# Mutating a nanobody against an ArnR1-like winged helix-turn-helix protein

The target is an ArnR1-like winged helix-turn-helix domain-containing protein from a Thermoplasmatales archaeon, and the sequence used may be just one domain of it. Its binding site spans helices, loop residues and a strand, mixing charged, polar and hydrophobic side chains. Every structure and outcome described here is computed, not measured.

Target sequence: MIEEVAEDILLALLVHNVENKGGWVGKDYLRIKVNNDIDDALSFLEKNGFIEIKDENHLRITESGISYILDRV

Starting nanobody (VHH) sequence: QVKLQESGGGLVQPGGSLRLSCASSVPNFSNYDLGWYRQAPGKQRELVAGIFYDGLIYYADSVKGRFTISRDDAKNTVFLQMNSLTTEDTAVYYCNADYVGPDGGDMYWGQGTQVTVSS

Co-folded model of the target and the binder:
Amino acid sequence: MIEEVAEDILLALLVHNVENKGGWVGKDYLRIKVNNDIDDALSFLEKNGFIEIKDENHLRITESGISYILDRV
Amino acid sequence: QVKLQESGGGLVQPGGSLRLSCASSVPNFSNYDLGWYRQAPGKQRELVAGIFYDGLIYYADSVKGRFTISRDDAKNTVFLQMNSLTTEDTAVYYCNADYVGPDGGDMYWGQGTQVTVSS
């Protein structure tokens, strides 16, 4: 389910954001951590402004993404 | 300047072993996710093994049980122990260091070291 994978991604990115004080997450690490195909969920998250993507391969949760996942967990 | 330098590649018979090393001059080495990638001729580069900032370790299915990634932060070095090699393991092997700390990340690749498995 795209929504469930999107939530797993946001949770992983939130944890990384807290642990590394806003650092960027590599796409390979994220795919491994979530243990799922992430491409469709990433497109959804980026389109809605919940993540930023840099260099096609690095991701970071946005303030909107933080608000979104905190309301759902 | 060169930030990552691989060594330990070479020619080996099937069933043999090699140990790759990647020496790093990056500051704050412990703040990097580390990986070994490989690329065979005509194929896409693939992640073979990763050892991440949070202690997560990853192996591609094709190398599980045969390869072991490790890091020595005191020596700024990441290793790949490759056992039970087959001809399918023939490739150029690259180390990668990807910064996970604040203020955006630098990512570095080594120049690559050739591994050839042949009778």
């Amino acid at each position: 389910m795209i929504e469930e994978v999107a939530e797993d991604i946001l949770l992983a990115l939130l944890v990384h954001n807290v642990e590394n004080k806003g650092g960027w997450v590599g796409k390979d690490y994220l795919r491994i951590k979530v243990n799922n195909d992430i491409d469709d969920a990433l497109s959804f998250l980026e389109k809605n402004g919940f993540i930023e993507i840099k260099d096609e391969n690095h991701l970071r949760i946005t303030e909107s993404g933080i608000s979104y996942i905190l309301d759902r967990v | 300047q060169v930030k990552l330098q691989e060594s330990g590649g070479g020619l080996v018979q099937p069933g043999g072993s090699l140990r790759l090393s990647c020496a790093s001059s990056v500051p704050n080495f412990s703040n990097y996710d580390l990986g070994w990638y490989r690329q065979a001729p005509g194929k896409q580069r693939e992640l073979v093994a990763g050892i991440f900032y949070d202690g997560l370790i990853y192996y591609a299915d094709s190398v599980k049980g045969r390869f072991t990634i490790s890091r020595d932060d005191a020596k700024n070095t990441v290793f790949l122990q490759m056992n039970s090699l087959t001809t399918e393991d023939t490739a150029v092997y690259y180390c990668n260091a990807d910064y996970v700390g604040p203020d955006g990340g630098d990512m570095y690749w080594g120049q690559g070291t050739q591994v050839t498995v042949s009778s």

Residues are numbered sequentially along each chain, not by an antibody scheme. In the starting model, the nanobody's framework residues Y37 and L47 meet target D28. Its CDR2 residues F52, Y53, D54, L56 and Y58 cover helical target residues H16, E19, N20, Y29, I32 and K33. In CDR3, D98 and M107 reach H58 on a target strand, and P102 rests against K21 in a target loop.

Each design is built from the best design so far, initially the starting nanobody, and compared with it. All mutations are in the nanobody.

## 1. Y58->F

Y58->F in CDR2 is predicted to impair binding. Phenylalanine lies against target I32 as tyrosine does, but nanobody M107 loses touch with target H58. The missing hydroxyl may matter, although no hydrogen bond from it is seen.

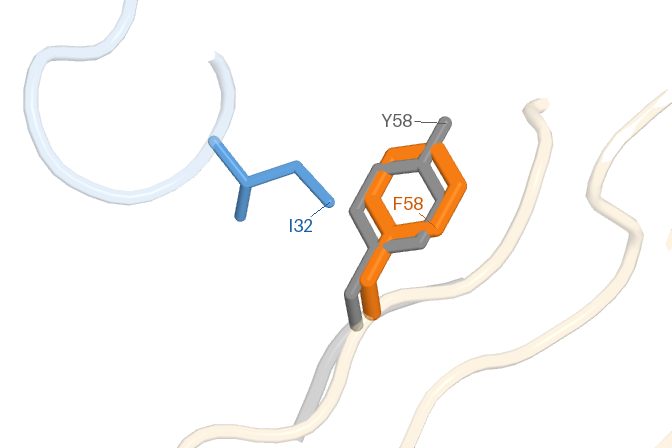
Y58->F beside target I32, with the old side chain in gray, the new one in orange and target residues in blue. Each close-up shows one of several predicted models, with close polar atoms joined by dashes; the text goes by what most predictions agree on, which may be fewer bonds.

## 2. Y58->R

With Y58->R, the design ranks far lower. Tyrosine covers target I32, whereas the arginine variant cannot be placed reliably on the target. A flexible, charged side chain is plausibly a poor substitute for a ring against this hydrophobic residue.

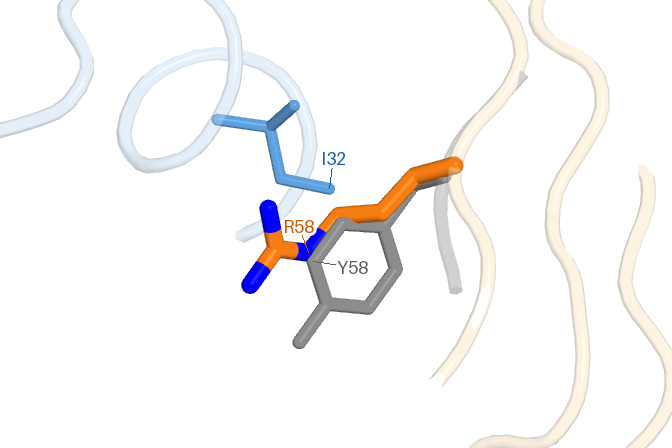
Y58->R with target I32.

## 3. D98->P

D98->P in CDR3 makes predicted affinity much lower. Aspartate sits against target H58 and hydrogen-bonds to it, while proline only grazes it. Nanobody Y53, P102 and M107 also lose their contacts with target N20, K21 and H58, respectively. Proline removes the carboxylate and restricts the backbone, which may disturb the wider loop.

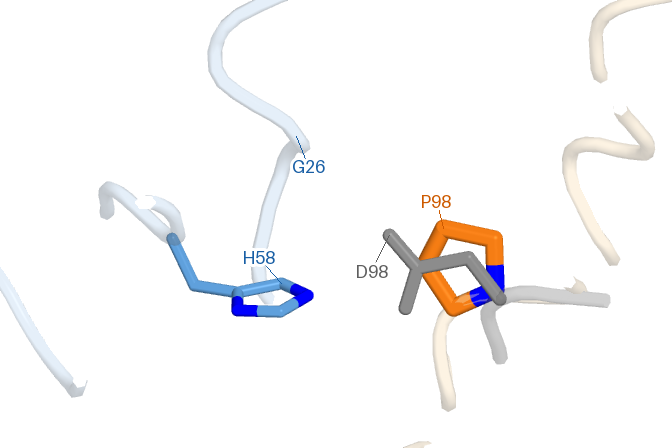
D98->P with target G26 and H58.

## 4. G101->F

The CDR3 mutation G101->F ranks far worse. Glycine only skims target N20, G23 and W24, while phenylalanine settles against N20. New hydrogen bonds join nanobody Y53 to target N20 and the V100 backbone to target H16, and P102 reaches target G22. However, Y53 gives up its hydrogen bond to target E19 and its contact with Y29. The bulky ring seems to gain contacts at the expense of more valuable ones.

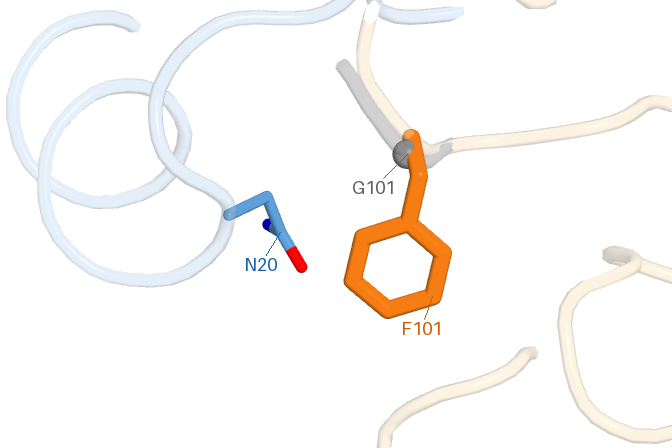
G101->F with target N20.

## 5. Y53->F

Predicted affinity is lower with Y53->F in CDR2. Tyrosine touches target H16, E19, N20 and Y29 and hydrogen-bonds to E19. Phenylalanine keeps only H16 and Y29, and nanobody M107 slips away from target H58. The hydroxyl appears to tie the ring to the polar side of this patch.

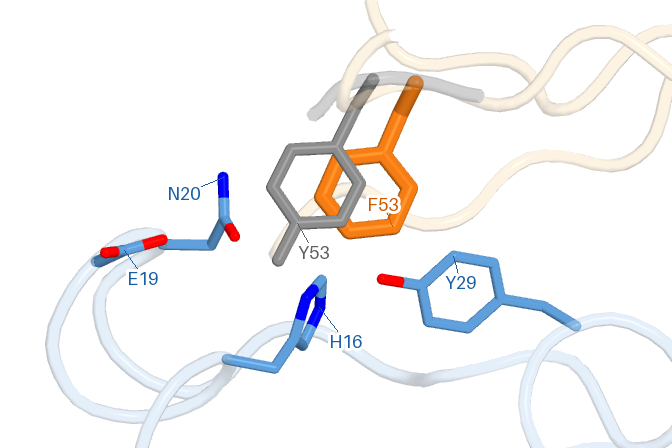
Y53->F among target H16, E19, N20 and Y29.

## 6. S30->R and M107->E

Together, S30->R in CDR1 and M107->E in CDR3 are predicted to improve binding. Neither serine nor arginine at 30 engages the target consistently. Glutamate at 107 lies against target H58 as methionine does, and nanobody V100 gains contact with target N20. An acid may suit the polar histidine, but the gain cannot be assigned to either mutation alone. Both are carried forward in what is now the best design so far.

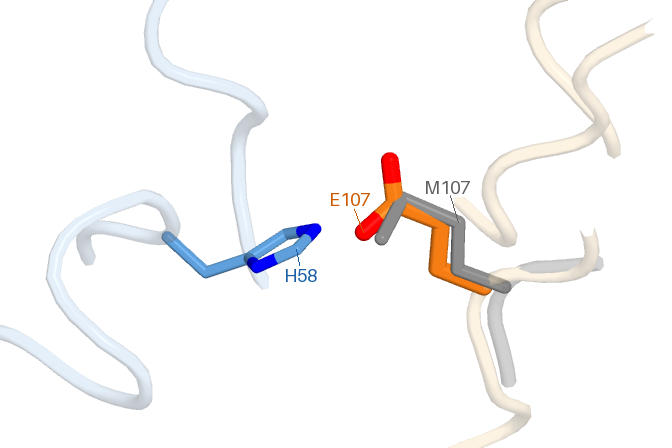
M107->E with target H58.

## 7. Y53->I and P102->V

The pair Y53->I in CDR2 and P102->V in CDR3 ranks much lower. Isoleucine holds none of tyrosine's contacts with target H16, E19, N20 and Y29. Valine still meets target K21 as proline does, but nanobody V100 leaves target N20. Losing the tyrosine is the likelier cause, though the two effects are not separated.

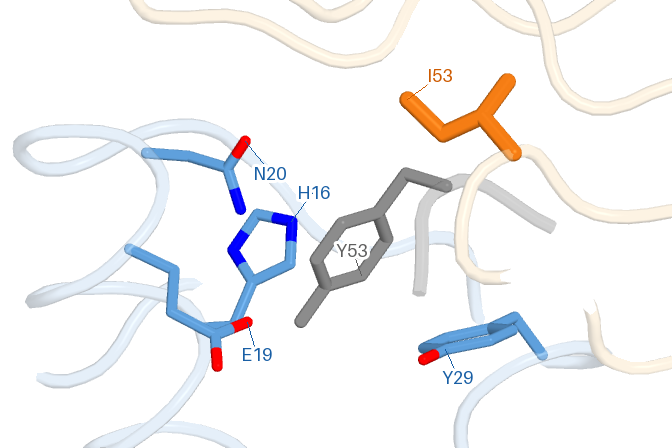
Y53->I with target H16, E19, N20 and Y29.

## 8. D54->N and P102->A

Combining D54->N in CDR2 with P102->A is predicted to impair binding. Asparagine keeps aspartate's hydrogen bond to target Y29, but loses the close packing there and, being neutral, the salt bridge to target K33. At 102, the contact shifts from target K21 to G22. The lost charge is a reasonable explanation, although alanine may contribute.

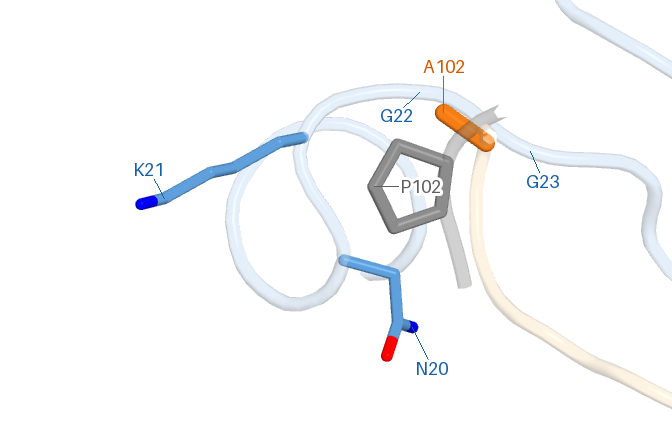
P102->A beside target N20, K21, G22 and G23.

## 9. D54->F

D54->F ranks far worse than the best design so far. Aspartate hydrogen-bonds to target Y29 and pairs with K33, while the phenylalanine variant yields no trustworthy binding arrangement. A large nonpolar ring can replace neither interaction and probably fits this charged spot badly.

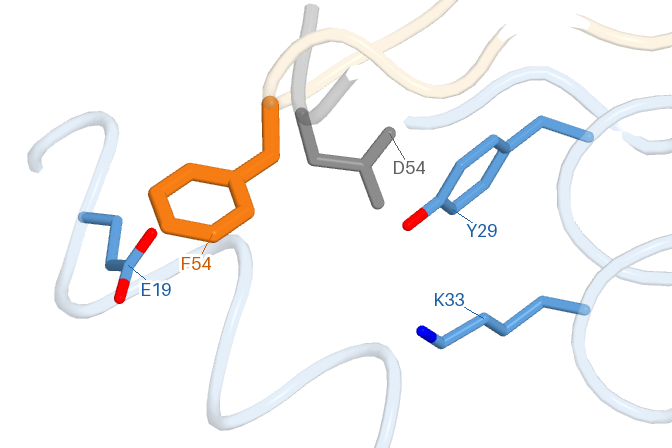
D54->F with target E19, Y29 and K33.

## 10. F52->W

With F52->W in CDR2, predicted affinity is lower. Both rings lie against target Y29 and I32, so the contacts do not explain the drop. Tryptophan may simply be larger than this space comfortably allows.

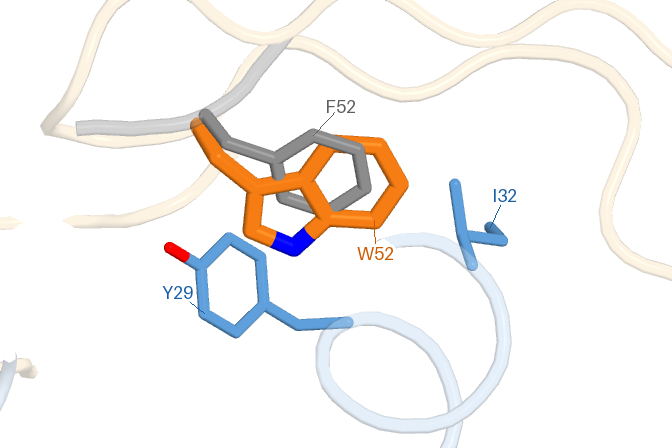
F52->W with target Y29 and I32.

## 11. P102->E and E107->L

The CDR3 mutations P102->E and E107->L are predicted to impair binding severely. Proline rests against target K21, but glutamate only brushes N20 and K21 and forms no salt bridge with the lysine. Leucine preserves the contact of position 107 with target H58. The cost could come from losing proline's shape, the charge at 107, or both.

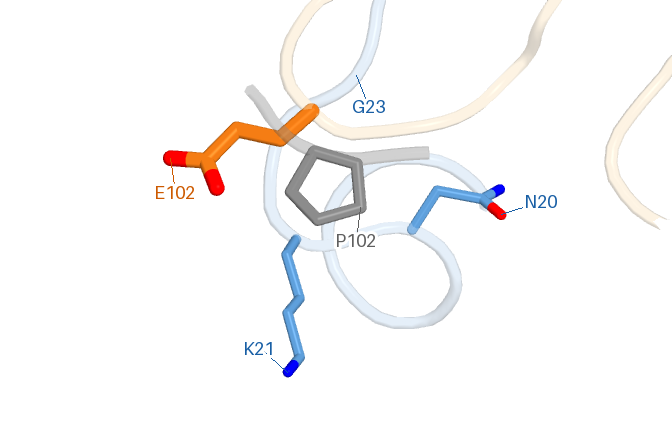
P102->E with target N20, K21 and G23.

## 12. G104->A and D106->P

A design carrying G104->A and D106->P in CDR3 ranks far lower. Neither original residue has a lasting contact with the target. Alanine makes only glancing contact with target W24 and K54, and proline stays clear. The contacts do not account for the loss, but both mutations restrict the backbone and may disfavor the loop's bound shape.

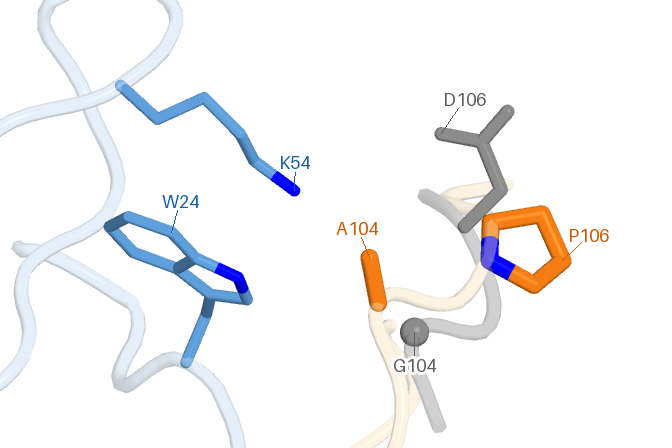
G104->A and D106->P with target W24 and K54.

## 13. D98->E

Predicted affinity is much lower with D98->E. Like aspartate, glutamate lies against target H58 and hydrogen-bonds to it, so the contacts offer no explanation. With the charge unchanged, the extra methylene may be forcing a less favorable geometry.

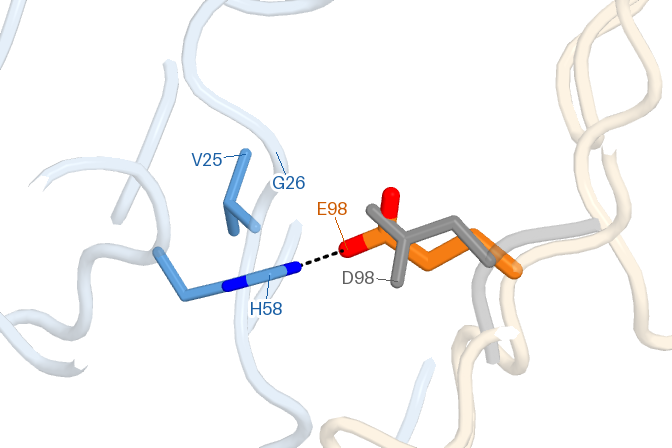
D98->E with target V25, G26 and H58.

## 14. Y58->H

Y58->H ranks about the same, and the best design so far keeps its tyrosine. The new nanobody histidine covers target I32 just as tyrosine does. Alongside the phenylalanine and arginine results, this suggests that the position prefers a flat ring bearing a polar group.

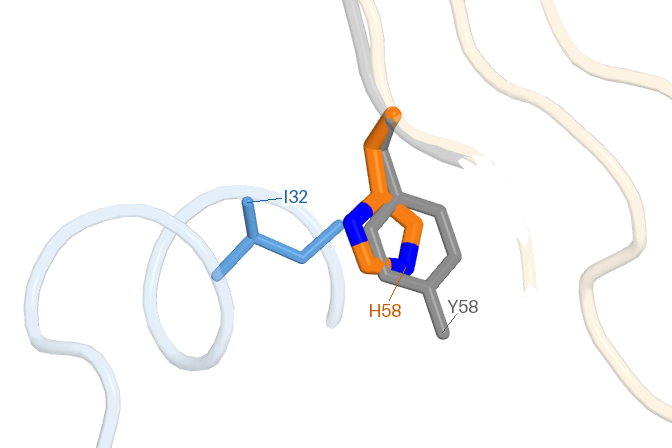
Y58->H with target I32.

## 15. D54->E

The mutation D54->E ranks worse. Glutamate retains the salt bridge to target K33, but loses aspartate's hydrogen bond and packing with Y29. Its longer side chain also brings negative charge close to target E19. The position therefore seems to need short reach as well as an acid.

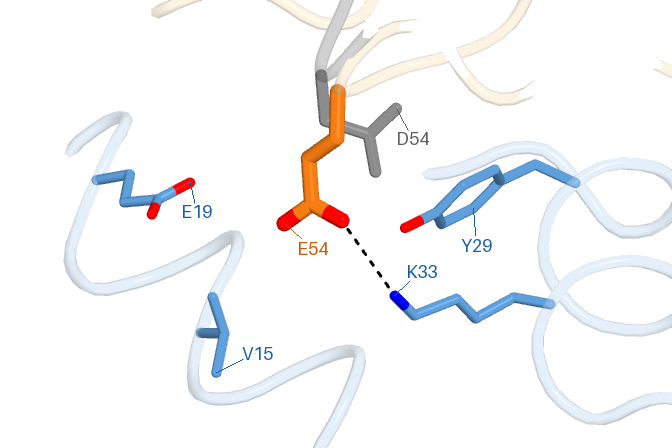
D54->E with target V15, E19, Y29 and K33.

## 16. D98->S and Y99->W

D98->S with Y99->W, both in CDR3, is predicted to impair binding greatly. Serine keeps a hydrogen bond to target H58 but lacks aspartate's packing against it. Tryptophan, like tyrosine, hardly reaches target W24. Nanobody Y53 loses its packing against target E19, and V100 loses target N20. The result fits the sensitivity of position 98, though tryptophan may share the responsibility.

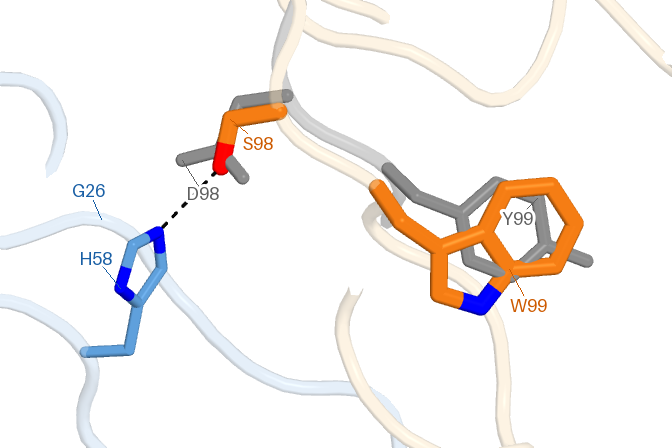
D98->S and Y99->W with target G26 and H58.

## 17. Y53->F

Made this time alongside R30 and E107, Y53->F ranks far lower. Phenylalanine again keeps target H16 and Y29 while losing N20 and E19, hydrogen bond included. Nanobody V100 also parts from target N20. A loss in both backgrounds strengthens the case for the tyrosine hydroxyl.

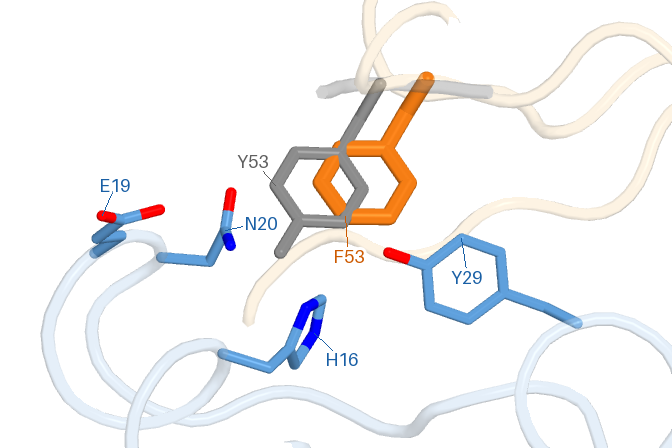
Y53->F with target H16, E19, N20 and Y29.

## 18. D98->I

With D98->I, the design ranks much worse. Isoleucine lies against target H58 but cannot make aspartate's hydrogen bond. Nanobody E107 forms one to that histidine instead, apparently without making up the difference. Taken together, the variants at 98 suggest that both aspartate's size and its carboxylate matter.

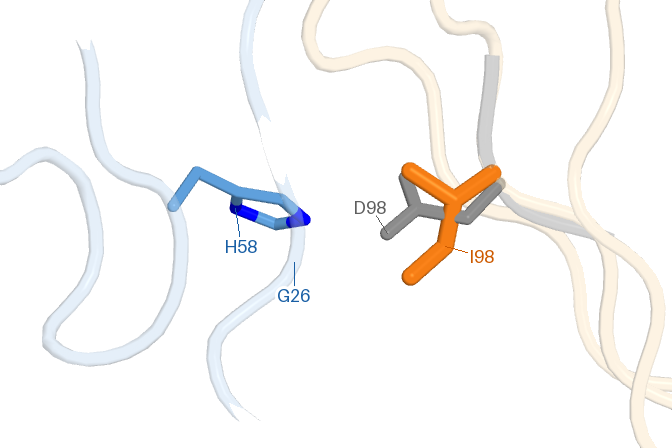
D98->I with target G26 and H58.

## 19. G101->Q

G101->Q in CDR3 is predicted to improve binding. Where glycine only skims target N20 and G23, glutamine rests against N20, and neighboring P102 extends its contact to target G22 and G23. Phenylalanine also reaches N20 in design 4, but glutamine leaves the contacts of nanobody Y53 intact. A slender, polar side chain probably fills this space with less disruption. The mutation is kept.

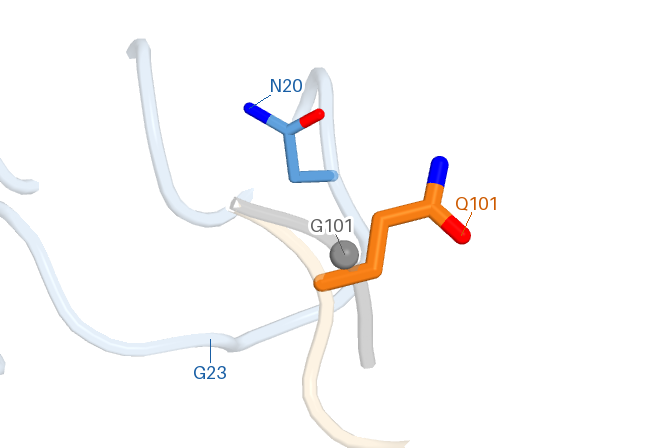
G101->Q with target N20 and G23.

## The best design overall

Design 19 is the best overall, carrying S30->R, M107->E and G101->Q. It ranks far higher than the starting nanobody, and its interface is predicted with confidence.

Final nanobody sequence: QVKLQESGGGLVQPGGSLRLSCASSVPNFRNYDLGWYRQAPGKQRELVAGIFYDGLIYYADSVKGRFTISRDDAKNTVFLQMNSLTTEDTAVYYCNADYVQPDGGDEYWGQGTQVTVSS

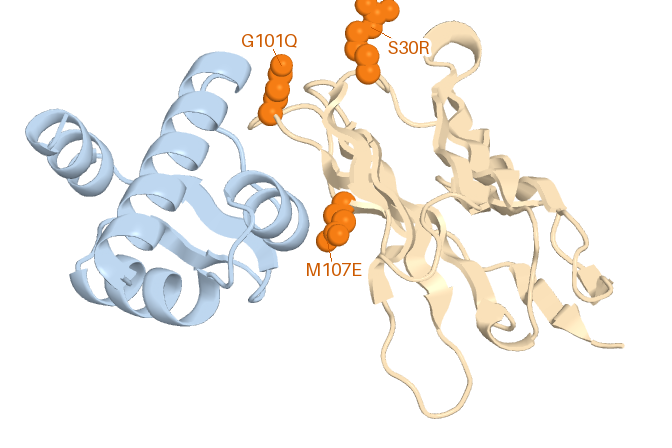
The whole final complex, with the target in pale blue, the nanobody in pale orange and side chains that differ from the start as orange spheres.

## What this target wants from a binder

Against the target's helices, the predictions favor the original CDR2. Nanobody position 53 needs tyrosine, with its ring against target H16 and Y29 and a hydrogen bond to E19. Position 54 needs a short acid that reaches target Y29 and K33 without approaching E19. Phenylalanine is preferred to tryptophan at 52, and either tyrosine or histidine serves at 58 against target I32. Nanobody L56 against target Y29 and I32, and Y37 and L47 against target D28, persist in the interface but are untested.

In CDR3, the predictions favor aspartate at 98 against target H58, glutamine at 101 beside V100 against target N20, and proline at 102 along target K21, G22 and G23. The case for proline is less certain, because it is only replaced alongside other mutations. R30 and E107 are supported only as a pair, and neither is among the final model's main contacts.

The predictions argue against lengthening the aspartates at 54 and 98, removing the tyrosine hydroxyls at 53 and 58, and placing arginine at 58 or phenylalanine at 54 or 101. They also disfavor stiffening CDR3 at 104 and 106 together. Extra contacts appear to help here only when the existing polar ones stay in place.